Q: The target is a protein-tyrosine-phosphatase from a Planctomycetota bacterium, with the sequence MTAKLNVLFVCTGNICRSPTAEYVLRAKALARGWSDEDLNIASAGTNPWSRGRGADSRSAAAARSRGYDLSGHVARPVEPEDFQLFDFILCMDGSNIEIMESIRPRSFSGTLELFLEYGSGDGPREVPDPYVGEAGFERVLDLIEDASEGFLDTLESRG

The starting minibinder is RKLSLRVLKSHLRNAFYIFVEDGGNEEAFEEFKKVIGELFKEQEIPDDVFKKVIEEVRKMVDSGDFSEETTEEKQKRLEKILEEYKKRQ

In silico complex, binder last:
């Protein structure tokens, strides 16, 4: 019996960190043989100010250099319906967790946690904002790739 | 109701990022004023705190200096304005 899993990545603006996580995880899942019918992946932001914007051009460029194409991304805010649609809500940092916990309905029985909980054991637990410097965007990618592998490992170990 | 300092700083960073990404021009500045003004009004943050934030961002528009070093320094300064406000609460 195959159950579809729904994963939502959350950051503040949904233009840098969470779209990167969405496209990286999708690519890695596909490379491991997961299908869209097995794993549905999306991203959203905790505020609405970037609604309709594509991914940050610098985030997109860094991702493209590693073979990830973010060109289809359109930013959107989190909506109440996301808690009914998604099994995993994976936040980039503590400010994201705080907002999501404040709007979390009692009926939500899924997982709400930091994405980097799935990263290597001695790594950071929050993905930093990469708004300044090219090194910031590369570091974000490194952290997201590591946590994506850990997340998929975890899903596969549960059977 | 009231957002924590951590969340307020995150929102301010995001608004500032959008301002820089849009070119830091007069039009981007007016949009920054609008969104931060609405946020501060909703959070009942005093007008003098709002004016401090606006003045700092205005200096970037006037100078035209959007170097990585200057942008990072301004971000930290904006966040410090919020930190000092919250210390007085």
């Amino acid at each position: 019996m195959t159950a579809k899993l729904n994963v939502l990545f959350v950051c503040t603006g949904n233009i840098c960190r969470s779209p990167t996580a969405e496209y990286v995880l999708r690519a890695k899942a596909l490379a491991r043989g997961w299908s869209d019918e097995d794993l549905n992946i999306a991203s959203a932001g905790t505020n609405p100010w970037s609604r309709g914007r594509g991914a940050d051009s610098r985030s997109a460029a860094a991702a493209r250099s590693r073979g990830y194409d973010l060109s289809g991304h359109v930013a959107r805010p989190v909506e109440p319906e996301d808690f009914q649609l998604f099994d995993f809500i994976l936040c980039m940092d503590g400010s994201n967790i705080e907002i999501m916990e404040s709007i979390r309905p009692r009926s939500f029985s899924g997982t709400l946690e930091l994405f980097l909980e799935y990263g290597s054991g001695d790594g950071p637990r929050e993905v930093p904002d990469p708004y300044v410097g090219e090194a910031g965007f590369e570091r974000v990618l490194d952290l997201i790739e590591d946590a994506s592998e850990g997340f998929l490992d975890t899903l596969e170990s549960r059977g | 109701r009231k957002l924590s300092l951590r969340v307020l700083k995150s929102h301010l960073r995001n608004a500032f990022y959008i301002f820089v990404e849009d070119g830091g021009n007069e039009e981007a500045f007016e949009e920054f004023k609008k969104v931060i003004g609405e946020l501060f009004k909703e959070q009942e943050i005093p007008d003098d705190v709002f004016k401090k934030v606006i003045e700092e961002v205005r200096k970037m528009v006037d100078s035209g200096d959007f170097s990585e070093e200057t942008t990072e320094e301004k971000q930290k300064r904006l966040e410090k304005i919020l930190e000092e406000y919250k210390k007085r609460q």

A: Every structure and outcome here is computed, so each verdict reflects a predicted complex and not a laboratory measurement.

Q: What happens when the binder takes I18→F and E68→K?

A: The pair is predicted to be severely damaging. In helix 1, I18 rests against the target's W49, whereas phenylalanine meets target I15, S50 and R53. In helix 4, lysine gives up E68's contact with target V132 and G133. The binder shifts, losing its S10 hydrogen bond to target S95 and its R13 salt bridge to target D129. Extra bulk or the reversed charge could be responsible.

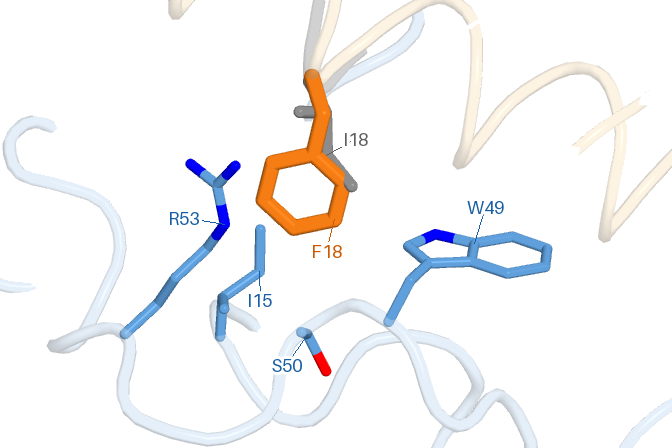
Close-up of I18→F near target I15, W49, S50 and R53, with the old side chain gray, the new one orange and target residues blue. Only one of the repeated predictions is pictured each time, with dashes for its possible hydrogen bonds; some don't hold up in repeat predictions, and the text doesn't count them.

Q: How do R13→D and D22→E fare, both in helix 1?

A: They come out far behind in the prediction, with no reliable placement of the binder. In the baseline, R13 forms a salt bridge with target D129, and D22 with target R53. Aspartate at 13 would face a like charge, which seems more disruptive than lengthening the acid at 22, though the two effects cannot be separated.

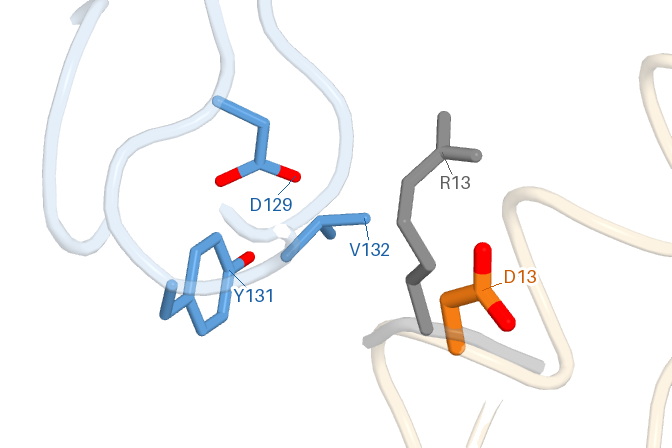
Close-up of R13→D with target D129, Y131 and V132.

Q: And V7→Y with E68→M?

A: The calculation strongly disfavors this mutant, and its position on the target is uncertain. V7, in helix 1, nestles against S95, E98 and I99 of a target helix, where a tyrosine ring may not fit. Methionine also removes the charge from the residue beside target V132 and G133, so either mutation could matter.

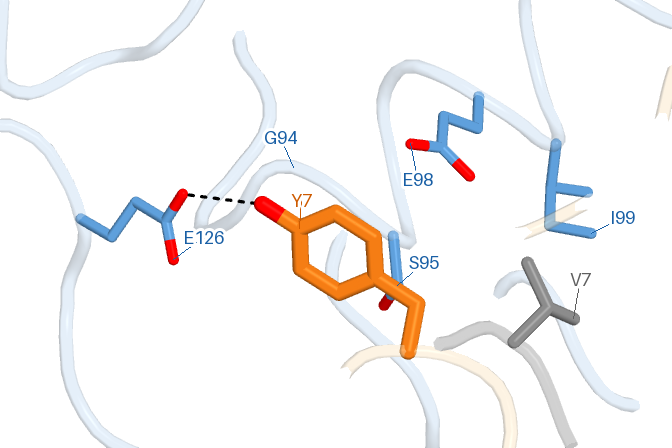
Close-up of V7→Y with target G94, S95, E98, I99 and E126.

Q: What about R6→E with D22→Q?

A: Together they are predicted to diminish binding sharply, and no dependable complex emerges. R6, early in helix 1, lies along target G94 and S95 and pairs with target E126. Glutamate would turn that attraction into repulsion, while glutamine at 22 cannot form a salt bridge with target R53. Charge pairs at both ends of the helix are removed at once.

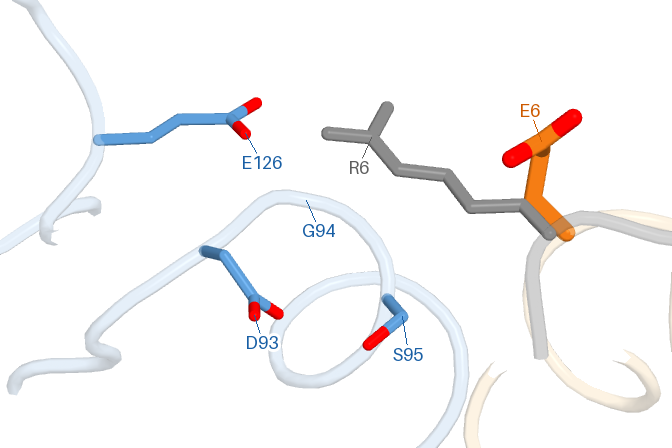
Close-up of R6→E with target D93, G94, S95 and E126.

Q: What does the mutant with R6→Y and R58→K do?

A: It is predicted to be tolerated, about level with the baseline, and is not kept. Tyrosine still covers target G94 and S95, and it hydrogen-bonds to E126 and the G94 backbone. Position 6 therefore seems able to do without a positive charge if it still reaches E126. The binder's residue 58, in helix 3, has no lasting target contact in either form.

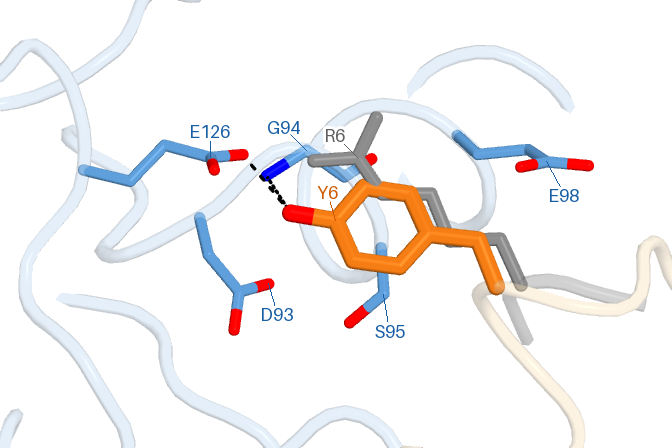
Close-up of R6→Y with target D93, G94, S95, E98 and E126.

Q: How about V7→I and S10→P?

A: This mutant falls far behind in the prediction, with no trustworthy binding arrangement. Proline removes the hydroxyl through which S10 bonds to target T12 and S95, and it tends to distort a helix, here helix 1. That makes it the likelier cause, although isoleucine could also crowd the spot that V7 fills beside target I99.

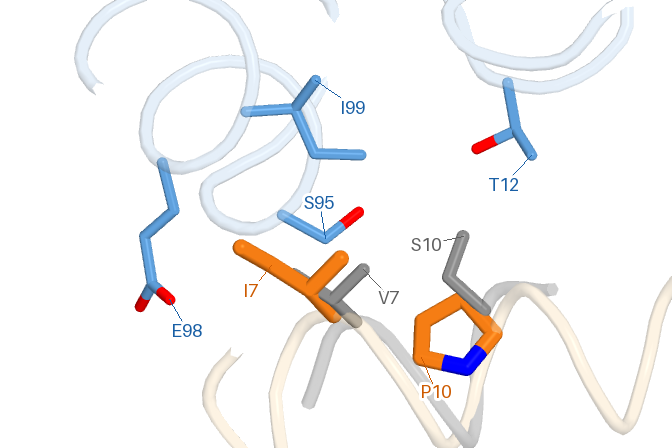
Close-up of V7→I and S10→P with target T12, S95, E98 and I99.

Q: Where do S4→T and R6→H leave the design?

A: They are heavily disfavored by the calculation. In the loop before helix 1, threonine keeps serine's hydrogen bond to target E98 and also leans on that residue. Histidine stays against target G94 and S95 and bonds to the S95 backbone, but lacks the link to E126 that arginine and tyrosine both make. Its shorter reach may explain the drop, though threonine is not cleared.

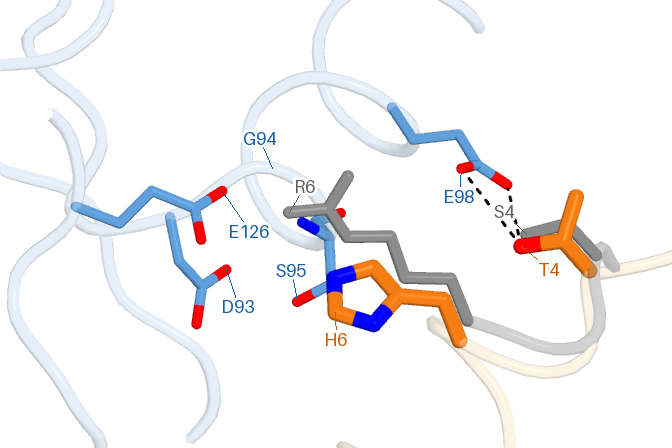
Close-up of R6→H and S4→T with target D93, G94, S95, E98 and E126.

Q: What comes of N14→S with Q75→Y?

A: The prediction is a large loss of binding. N14, midway along helix 1, touches target T12 and hydrogen-bonds to N47, while the smaller serine only grazes these and W49. Tyrosine in helix 4 loses Q75's faint contact with target Y131 and V132. Some contacts form elsewhere, but the binder's S10 loses its bonds to target T12 and S95. Serine may leave this central spot underfilled.

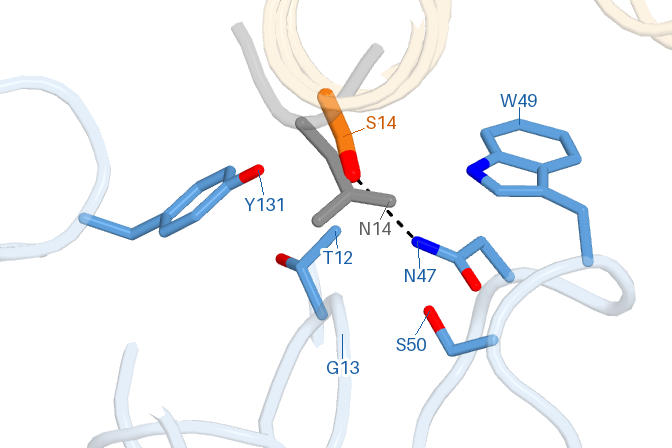
Close-up of N14→S with target T12, G13, N47, W49, S50 and Y131.

Q: And if the mutations are Y17→R and E72→P?

A: That combination is predicted to be damaging. Y17, in helix 1, sits against target Y131. Arginine keeps this contact, adds target I15 and C16 and pairs with D129, but it also approaches the target's positively charged R58. Proline erases E72's light touch on target V132 and may strain helix 4. Repulsion or strain could outweigh the new salt bridge.

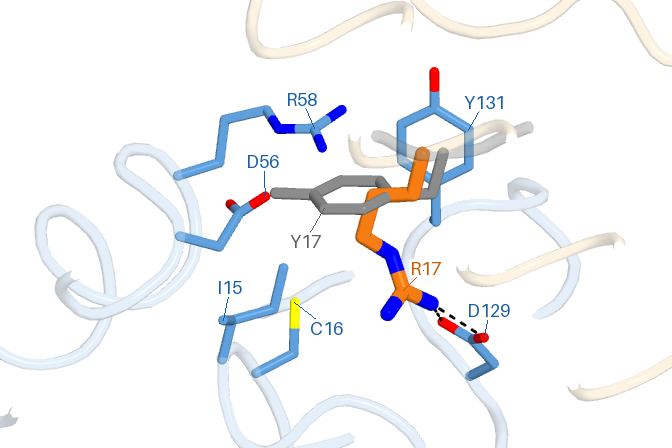
Close-up of Y17→R with target I15, C16, D56, R58, D129 and Y131.

Q: What is the verdict on A15→V with Y17→I?

A: The calculation puts it far behind and cannot settle on a bound position. A15 lies against target W49, perhaps with little room for valine, and isoleucine replaces the ring that meets target Y131. Both new residues branch close to the backbone, which could also make helix 1 less stable.

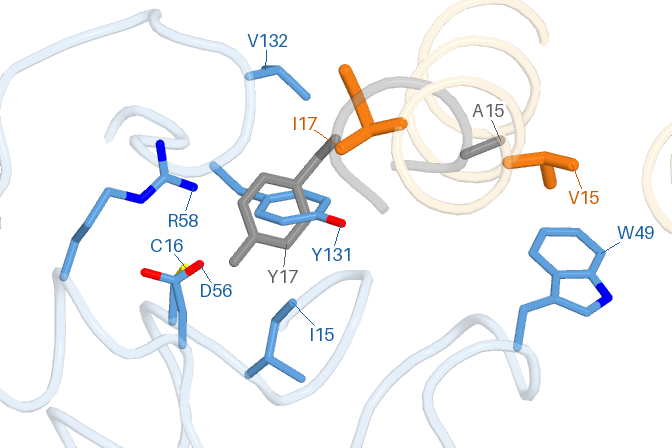
Close-up of Y17→I and A15→V with target I15, C16, W49, D56, R58, Y131 and V132.

Q: How does the binder respond to S4→G and Q75→M?

A: Binding is predicted to diminish greatly, and the model finds no convincing placement. Glycine removes the side chain that hydrogen-bonds to target E98 and may loosen the opening loop. Q75 only brushes target Y131 and V132, yet both mutants that alter it fare badly, so it cannot be dismissed.

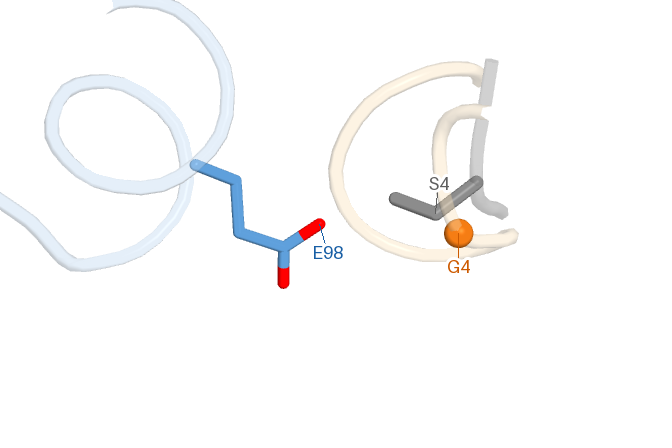
Close-up of S4→G with target E98.

Q: What about H11→F with V35→L?

A: The pair is predicted to be advantageous and becomes the baseline. Phenylalanine in helix 1 keeps histidine's contacts with target N47 and W49 and adds T12. From helix 2, leucine meets W49 as valine does, and the binder's L39 now joins in. A more hydrophobic enclosure for the tryptophan is a plausible explanation, but neither mutation can claim the gain alone.

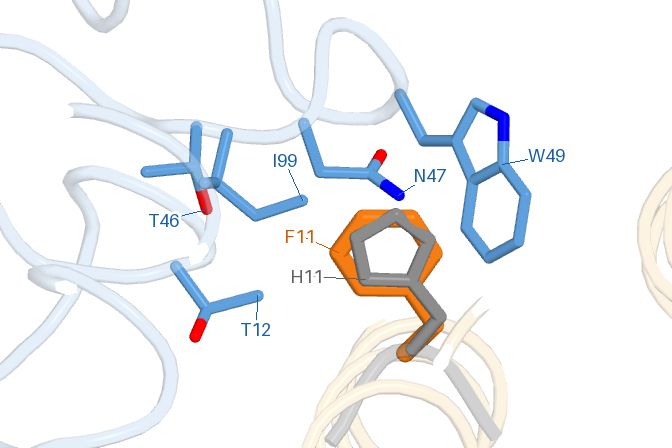
Close-up of H11→F with target T12, T46, N47, W49 and I99.

Q: On that baseline, what do L3→Y and N14→H do?

A: They are predicted to boost binding, and both are carried forward. In the opening loop, tyrosine settles against target I99, which leucine scarcely reaches. Histidine keeps asparagine's contact with target T12, extends to G13, I15 and W49, and hydrogen-bonds to S50. The binder's Y17 trades target D129 and P130 for I15 and a hydrogen bond to D56, while its E21 loses a bond to target S57. Given the serine mutant, a larger polar residue seems to suit position 14, though Y3 may share the credit.

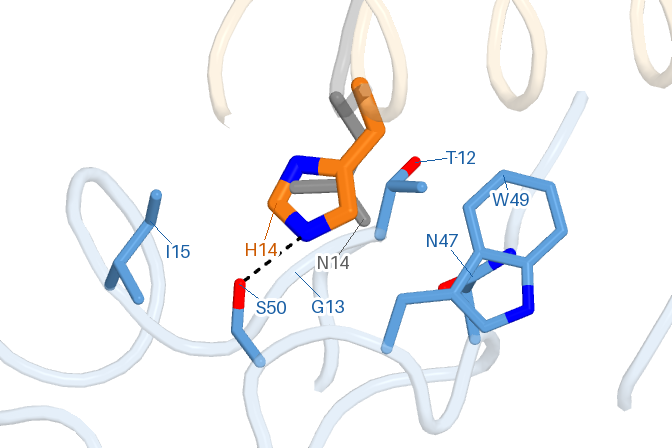
Close-up of N14→H with target T12, G13, I15, N47, W49 and S50.

Q: What is the effect of R1→H and K2→L?

A: The calculation disfavors them, so the baseline stands. At the tip of the chain, R1 lies against target S102 and hydrogen-bonds to it, a contact histidine does not maintain. Position 2 stays off the target either way. Further along, the binder's R13 swaps target D129 for E134, and its S10 loses the bond to target T12. Releasing the tip may unsettle helix 1.

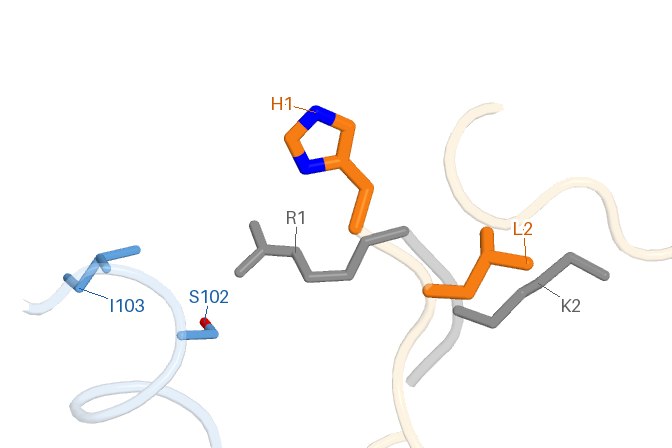
Close-up of R1→H and K2→L with target S102 and I103.

Q: How do K9→L and E42→S turn out?

A: The prediction is essentially unchanged, and neither is adopted. Position 9 in helix 1 and position 42 in helix 2 have no persistent target contact before or after, which probably explains their tolerance. A new hydrogen bond from the binder's H14 to target Y131 brings no clear benefit.

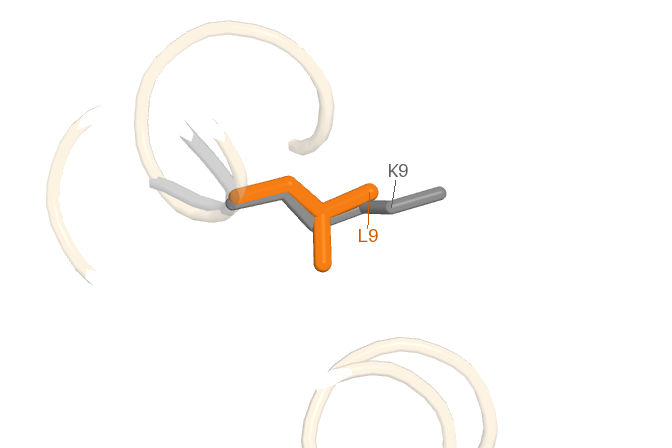
Close-up of K9→L, with no target residue near enough to be drawn.

Q: And I18→L with F50→L?

A: These are predicted to be tolerated, with no real gain, so the baseline stays. Leucine at 18 preserves the contact with target W49 and also touches R53, while position 50 in helix 3 remains away from the target. Since the earlier phenylalanine at 18 loses W49, a medium-sized aliphatic side chain appears to fit better.

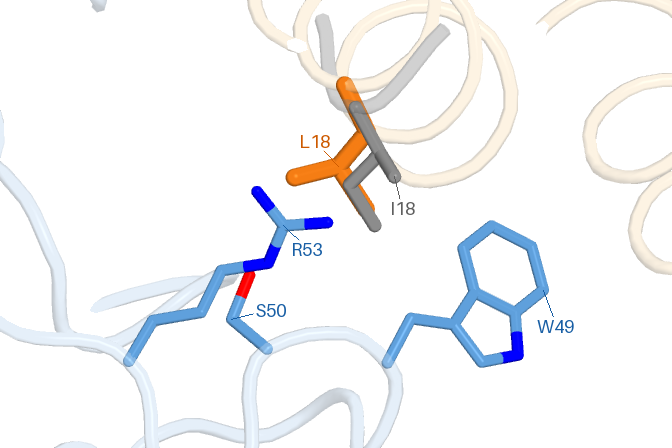
Close-up of I18→L with target W49, S50 and R53.

Q: Which design is best overall?

A: The one carrying L3→Y, H11→F, N14→H and V35→L. It comes out far ahead of the start in the prediction, with a confidently modelled interface. Its sequence is RKYSLRVLKSFLRHAFYIFVEDGGNEEAFEEFKKLIGELFKEQEIPDDVFKKVIEEVRKMVDSGDFSEETTEEKQKRLEKILEEYKKRQ

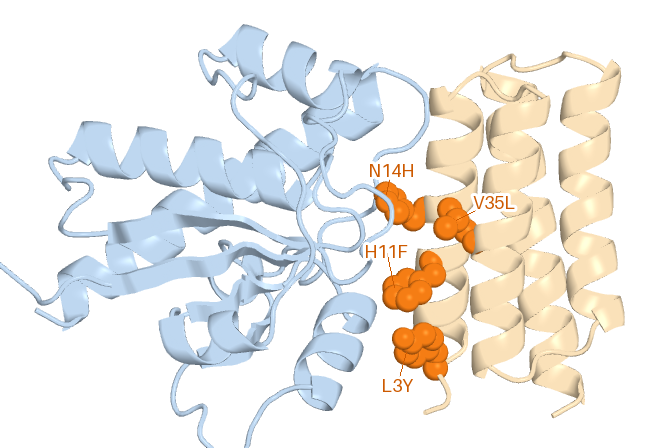
The whole final complex, with the target pale blue, the binder pale orange and the side chains that differ from the start as orange spheres.

Q: What does this target want from a binder?

A: The predictions favor a hydrophobic cradle for target W49, built from the binder's F11, A15, isoleucine or leucine at 18, L35 and L39. Beside it, they favor a polar ring at 14 reaching target S50, and tyrosine at 17 meeting target I15 and D56. Against the target helix bearing E98, I99 and S102, the preferred binder offers R1, Y3, S4 and a compact V7.

Polar partners complete the modelled interface: arginine or tyrosine at 6 for target E126, serine at 10 for target T12, arginine at 13 for target D129 and aspartate at 22 for target R53. E68, against target V132, also seems worth keeping.

The calculation disfavors mutants with acids at 6 or 13, proline in the contacting helices, bulkier residues at 7 or 15, phenylalanine at 18, or shorter side chains at 1, 4 or 14. Because the mutations come in pairs, each of these single-position preferences remains an inference.